Researcher: The target is the SPP1 family predicted phage head-tail adaptor from Sphingomonas.

Target sequence: MKPLSQPDLRHQLVALRATKVKDGKGGFTEQWTEIARPWAEVTGLGGRESVMNKVLEGVTVVRVRMWHRDDIDAPCRLRHGDRLFDIRSIDDPFGTRRELLIVADDQGTKAPR

Starting minibinder: QRLLLFIVPRRRARRRARRLLRRHRRKSRRALRRYRRRWRRHHDHDHDHDHDHDHRVRILGGFLTPAGFVLIAVNGDNLIFLLFTNNPYYNDSQ

Here is the predicted structure of the unmutated complex.
């Protein structure tokens, strides 16, 4: 995998984080709030055995690469156009704090109405 | 429409492949004939009509999924899952 460079960051995503909001019945519901709009590289991960089960079930699995930042972590979601992705893993390749390498999919968010 | 290939060691995927084929057998017969023919055109274009080559890759069956149609083939020690899909995120993968 070659080093990430600025021209690779062609997609602007919306990063979202959940907050709990009272539902009026003594419980809570989730409200997703925008926290950032990072520029990123987005690549489909079709053809890899590790994601085959999800792909065959109609789930879209993507790799997302962006410059390193501290505000995006595993509980976040990433919106790309009309698709909403859950983060499945997030990593700092080589520990250099240069970039984030994210694997995400739309398994639980496939077609928001 | 794009073709994605998943190559899986045969021993790891055999039970799963048989389960999928059995589950979807009746619903997928018409589609299987269509996509088997489409695969044969691609395969025949790359190979002469030598019957020994036909034994190297064999179609076991196929089924329709939410992602598209899947053919299951065998090639020696591997199963090959061939997915015909319209998902735009896979347009330029590989």
């Amino acid at each position: 995998m070659k080093p990430l460079s600025q021209p690779d960051l062609r997609h602007q995503l919306v990063a979202l984080r959940a907050t709990k909001v009272k539902d009026g019945k003594g419980g809570f519901t989730e409200q997703w709030t925008e926290i950032a709009r990072p520029w990123a590289e987005v690549t489909g991960l079709g053809g890899r055995e590790s994601v085959m089960n999800k792909v065959l079930e109609g789930v879209t699995v993507v790799r997302v690469r962006m410059w390193h930042r501290d505000d995006i972590d595993a509980p976040c979601r990433l919106r790309h156009g009309d698709r909403l992705f859950d983060i499945r893993s997030i990593d700092d390749p080589f520990g250099t704090r240069r970039e984030l390498l994210i694997v995400a999919d739309d398994q639980g968010t496939k077609a928001p109405r | 429409q794009r073709l994605l290939l998943f190559i899986v060691p045969r021993r790891r995927a055999r039970r799963r492949a048989r389960r999928l084929l059995r589950r979807h057998r009746r619903k997928s017969r018409r589609a299987l004939r269509r996509y088997r023919r489409r695969w044969r055109r691609h395969h025949d274009h790359d190979h002469d009509h030598d019957h020994d080559h036909d034994h190297r890759v064999r179609i076991l069956g196929g089924f329709l999924t939410p992602a598209g149609f899947v053919l299951i083939a065998v090639n020696g020690d591997n199963l090959i899952f061939l997915l015909f899909t319209n998902n735009p995120y896979y347009n330029d993968s590989q």

Modeller: The structures, and whether each replacement strengthens, weakens or preserves binding, are computed rather than measured.

Researcher: What do L5E and Y90V do together in the binder?

Modeller: Predicted binding is much weaker, and no reliable pose emerges. In the parent, loop residue Tyr90 lies against the target's Gly44, Leu45, Gly46 and Val55 and hydrogen bonds to the backbone of Val61. Leu5, in the first strand, only grazes the target's Gly47. Valine lacks tyrosine's reach and hydroxyl, which makes it the likelier cause, though the new charge at position 5 could contribute.

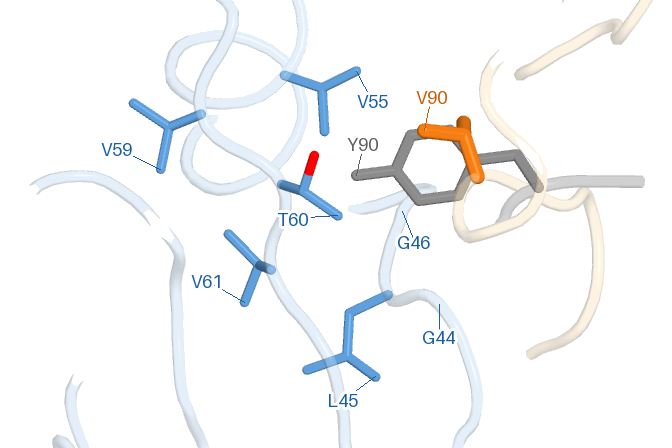
Y90V near target residues Gly44 to Gly46, Val55 and Val61, with the old side chain gray, the new one orange and the target's residues blue. Dashes in these pictures mark polar contacts in a single prediction; a bond that most other predictions lack is treated as absent in the text.

Researcher: How about R12N, in the binder's helix?

Modeller: Predicted affinity is about the same, so the parent stays. Arg12 forms a salt bridge with the target's Glu49, while asparagine makes no lasting contact. The binder's Arg10 and Arg16 pair with Glu49 instead, which may compensate. Packing shifts too: Leu4 and Phe6 lose some, while Phe81 gains the target's Leu56.

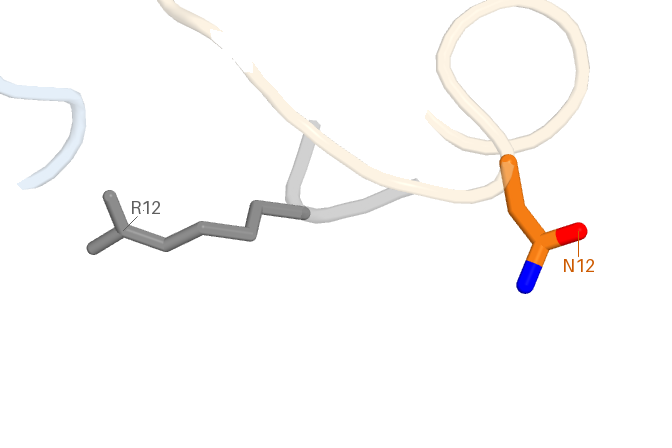
R12N, with the old binder laid onto the new pose and no target residue near enough to draw.

Researcher: What happens with Y89W?

Modeller: It is expected to hurt. Tyr89, in a binder loop, nestles among the target's Val42, Thr60, Val62, His80, Arg83 and Phe85. It hydrogen bonds to His80, and its backbone pairs with that of Gly44. Tryptophan keeps part of the packing and reaches the target's His11, but loses Arg83, Phe85 and the hydrogen bonds. The bulkier ring, with no hydroxyl, seems to fit less well.

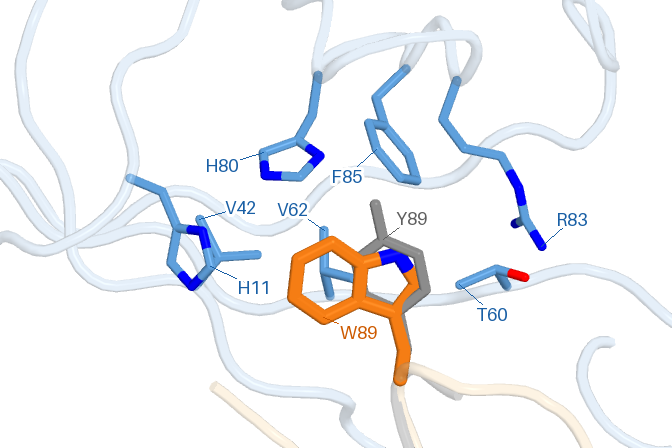
Y89W with target residues His11, Val42, Thr60, Val62, His80, Arg83 and Phe85.

Researcher: And V70M with N87T?

Modeller: That design comes out far behind in the prediction, without a dependable pose. Val70, in the binder's third strand, brushes the target's Leu56, and loop residue Asn87 hydrogen bonds to the target's Thr60. Threonine may be too short to keep that bond, or the longer methionine may crowd its surroundings. The two effects cannot be separated.

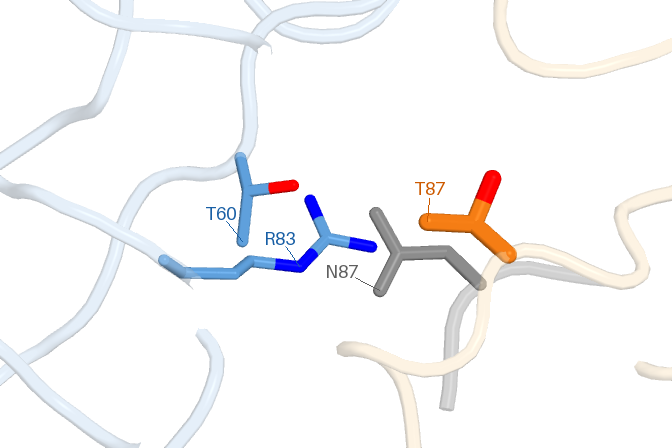
N87T near target residues Thr60 and Arg83, with the variant laid onto the parent's pose.

Researcher: What about I7T with R23K?

Modeller: Predicted affinity is higher, and this design becomes the parent. Position 7, in the first strand, only skims the target's Glu49 as either isoleucine or threonine. Position 23, in the helix, has no stable target contact before or after. The contacts don't explain the gain, and neither replacement can be credited alone.

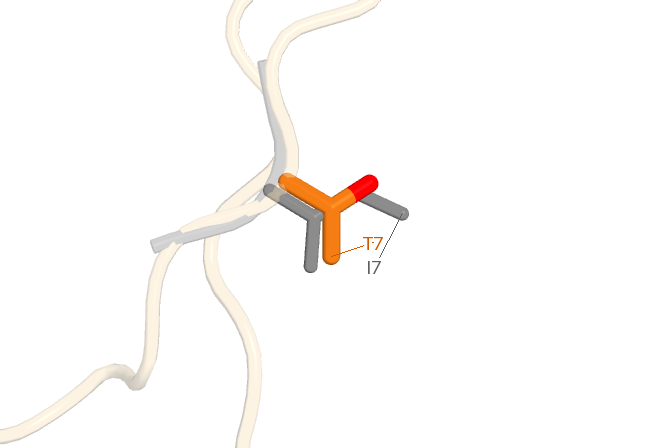
I7T, with no target residue near enough to draw.

Researcher: How does F6L fare on that parent?

Modeller: The predicted effect is negative. From the first strand, Phe6 spreads across the target's Gly46, Gly47, Arg48, Met52 and Val55. Leucine packs only against Glu49 and Met52, and the binder's Val8 and Phe81 lose their hold on Met52. Glycines leave the target's backbone exposed, and a broad, flat ring probably covers it better than a branched side chain does.

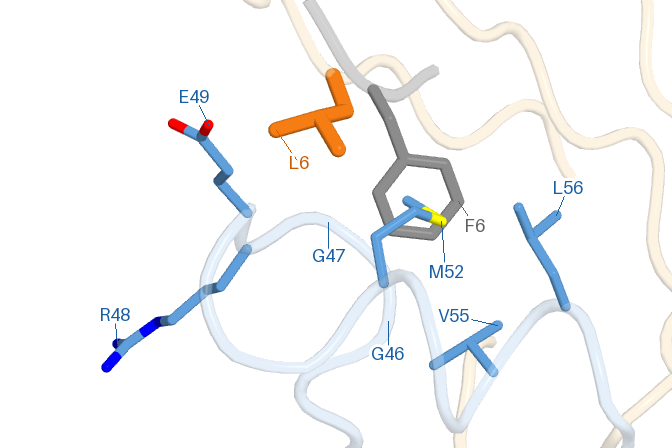
F6L with target residues Gly46 to Glu49, Met52, Val55 and Leu56.

Researcher: What does A67E do?

Modeller: It is expected to hurt badly, and the binder has no convincing placement. Ala67 sits in a loop against the target's Leu56. Glutamate would bring a longer, charged side chain to that hydrophobic contact, close to the target's Glu57, so crowding and repulsion are both plausible.

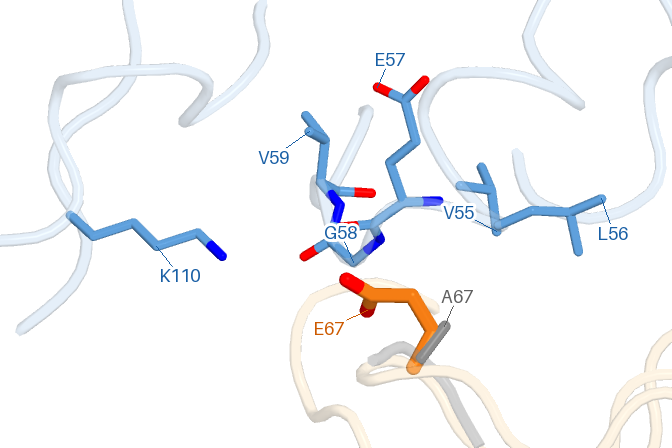
A67E near target residues Val55 to Val59 and Lys110, with the variant laid onto the parent's pose.

Researcher: And P88S?

Modeller: Predicted binding is essentially unchanged, and the parent is kept. Pro88 has only a glancing contact with the target's Arg83, and serine has no consistent one. Although it lies between the binder's Asn87 and Tyr89, the proline's rigidity appears dispensable.

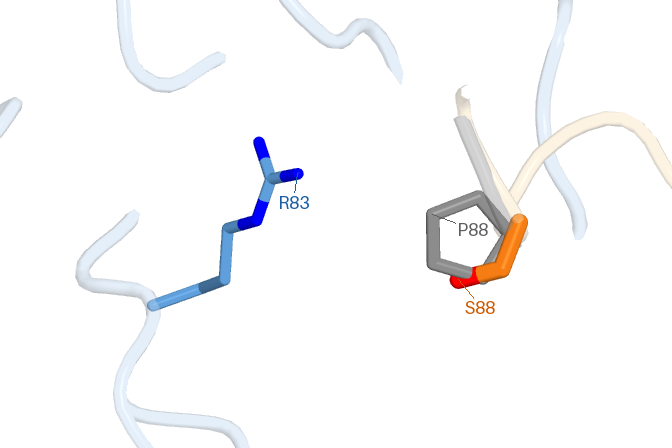
P88S beside target residue Arg83.

Researcher: What is the effect of Y90S?

Modeller: Predicted affinity is far lower, with no trustworthy pose. In this parent, Tyr90 rests on the target's Gly44, Gly46 and Val55 and hydrogen bonds to the backbones of Val59 and Val61. Serine has a hydroxyl but neither the ring nor its length. This replacement shows that position 90 matters by itself, and suggests that losing tyrosine could also account for the earlier result with valine.

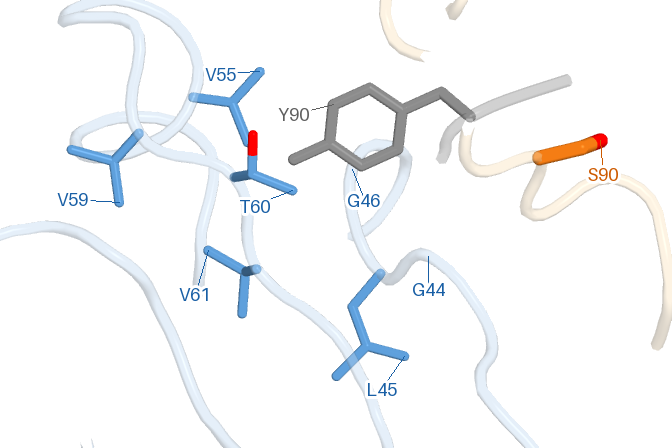
Y90S with target residues Gly44 to Gly46, Val55 and Val59 to Val61.

Researcher: How about reversing a charge with R16E?

Modeller: The predicted effect is roughly neutral, so it is not adopted. Arg16 reaches from the helix to hydrogen bond with the target's Asn53, and glutamate has no persistent contact. The bond seems to add little, as is common for polar contacts that compete with water.

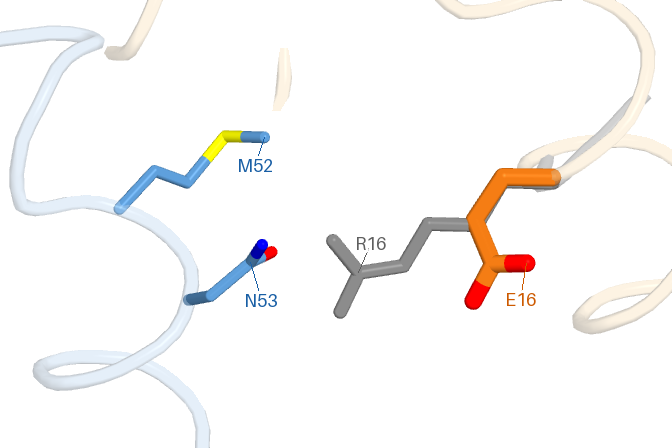
R16E near target residues Met52 and Asn53.

Researcher: What if L4G accompanies F6L?

Modeller: The pair comes out behind in the prediction. Glycine gives up Leu4's packing on the target's Gly46, and Leu6 covers only Gly47 and Met52. The binder's Arg16 gains contact with Met52, but Val8 loses it, and Thr65 and Ala67 come away from the target's Leu56. F6L is already unfavorable alone, so any added cost of L4G is unclear.

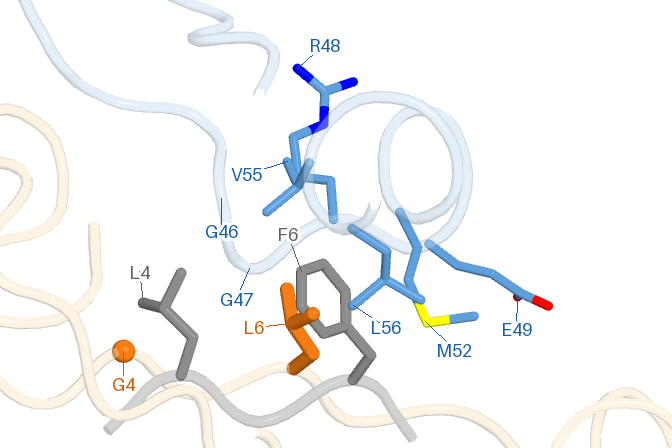
L4G and F6L with target residues Gly46 to Glu49, Met52, Val55 and Leu56.

Researcher: And R12E with A67K?

Modeller: Predicted binding is much weaker. Glu12 loses the salt bridge to the target's Glu49. Lys67 leaves Leu56, packs against the target's Gly58 and hydrogen bonds to its backbone, and forms a salt bridge with Asp106, but also approaches the like-charged Arg83. The binder's Val70 picks up Leu56, while Thr65 loses its bond there and Pro66 loses the target's Glu57. Since R12N is tolerated and A67E is not, a long side chain disturbing this loop is the likelier problem, though Glu12 may add to it.

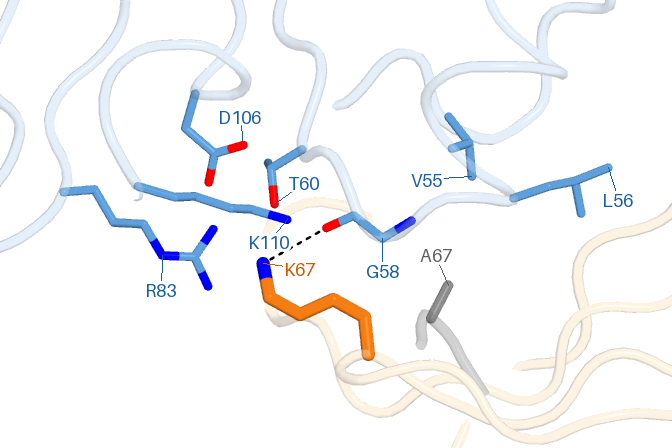
A67K with target residues Val55, Leu56, Gly58, Thr60, Arg83, Asp106 and Lys110.

Researcher: What does T65S do?

Modeller: It is expected to help, and this design is the new parent. Thr65, in the binder's second strand, hydrogen bonds to the backbone of the target's Leu56, whereas serine makes only light contact with that residue. Dropping a methyl group might let the neighboring loop settle, but the contacts themselves don't account for the gain.

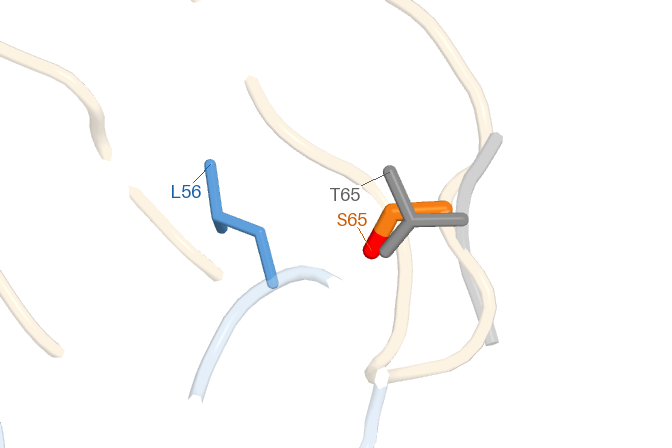
T65S beside target residue Leu56.

Researcher: How do L5M and F81L fare together?

Modeller: Predicted affinity is lower. Position 5 still only grazes the target's Gly47, and position 81, in the fourth strand, still packs against Met52. The salt bridge to the target's Glu49 passes from Arg12 to Arg10. Leucine may cover Met52 less fully than an aromatic ring, but the contacts give no clear cause and neither replacement is isolated.

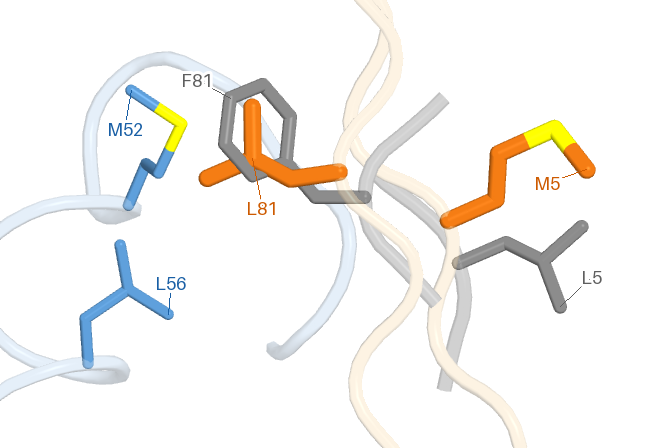
F81L and L5M with target residues Met52 and Leu56.

Researcher: What about L5I alone?

Modeller: It comes out level in the prediction, and the parent stands. Isoleucine, like leucine, just brushes the target's Gly47. A similar hydrophobic side chain seems to serve equally well at this peripheral position.

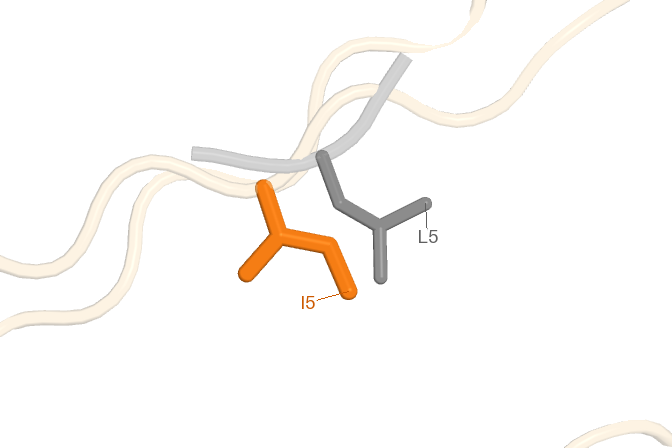
L5I, with no target residue near enough to draw.

Researcher: And H42R?

Modeller: This design comes out ahead in the prediction and takes over as parent. Position 42 is in the helix, and neither histidine nor arginine holds a contact with the target. Arginine generally favors helices more than histidine does, so the effect could be indirect, but the interface offers no explanation.

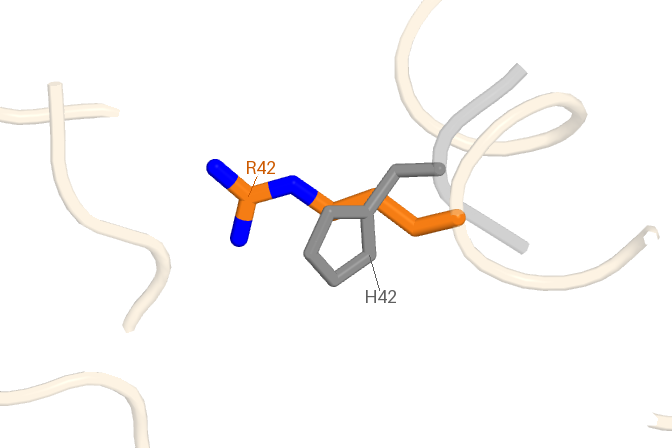
H42R, with no target residue near enough to draw.

Researcher: What happens with R12V and A67S?

Modeller: Their predicted effect is negative. Val12 cannot form the salt bridge with the target's Glu49. Ser67 trades packing on Leu56 for hydrogen bonds to the backbones of the target's Val55 and Gly58. Given the neutral R12N, that trade may be the cost, although valine is also a poor helix former and could share the blame.

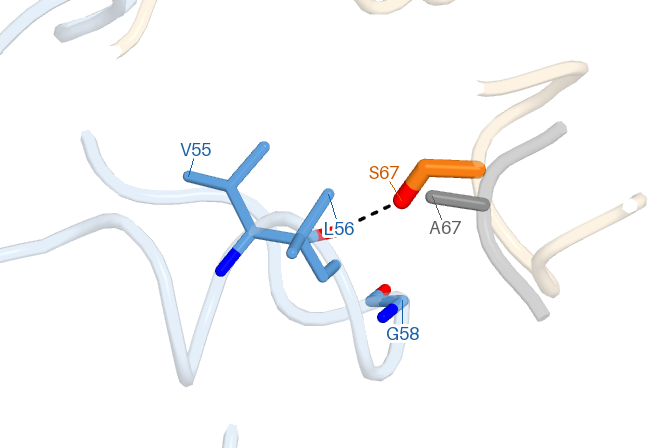
A67S with target residues Val55, Leu56 and Gly58.

Researcher: Which design is best overall?

Modeller: The one carrying I7T, R23K, T65S and H42R. Its predicted binding is much stronger than the starting design's, and its interface is modelled with confidence.

Final sequence: QRLLLFTVPRRRARRRARRLLRKHRRKSRRALRRYRRRWRRRHDHDHDHDHDHDHRVRILGGFLSPAGFVLIAVNGDNLIFLLFTNNPYYNDSQ

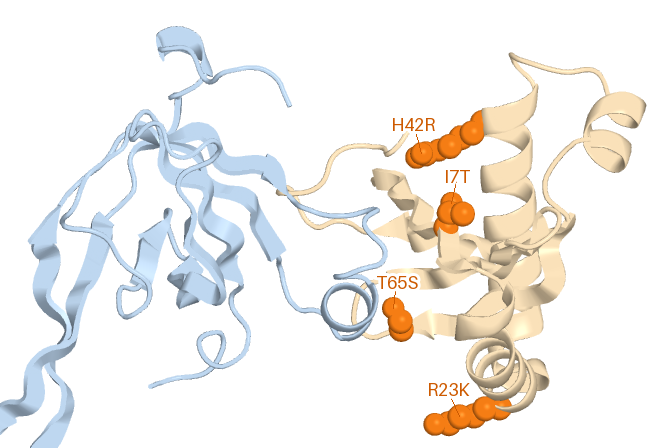
The final complex, with the target pale blue, the binder pale orange and side chains that differ from the start shown as orange spheres.

Researcher: What does this target want from a binder?

Modeller: The predictions favor aromatic side chains around the target's glycine-rich loop and the strands beside it. Tyr90 covers Gly44, Gly46 and Val55 while bonding to the target's backbone, Tyr89 fits the site around Val62 and His80, and Phe6 spans Gly46 to Arg48, Met52 and Val55. They also favor a small, nonpolar Ala67 against Leu56, with serine over threonine at position 65.

The binder's Leu4, Val8, Pro66, Phe81 and Leu83 add packing and Asn87 bonds to the target's Thr60, though their individual worth is unresolved. Arg12, Arg16 and Pro88 each look replaceable, and the retained replacements help the prediction without forming evident new contacts of their own. What the predictions argue against is shrinking Phe6 or Tyr90, enlarging Tyr89 to tryptophan, and placing a long, charged side chain at position 67.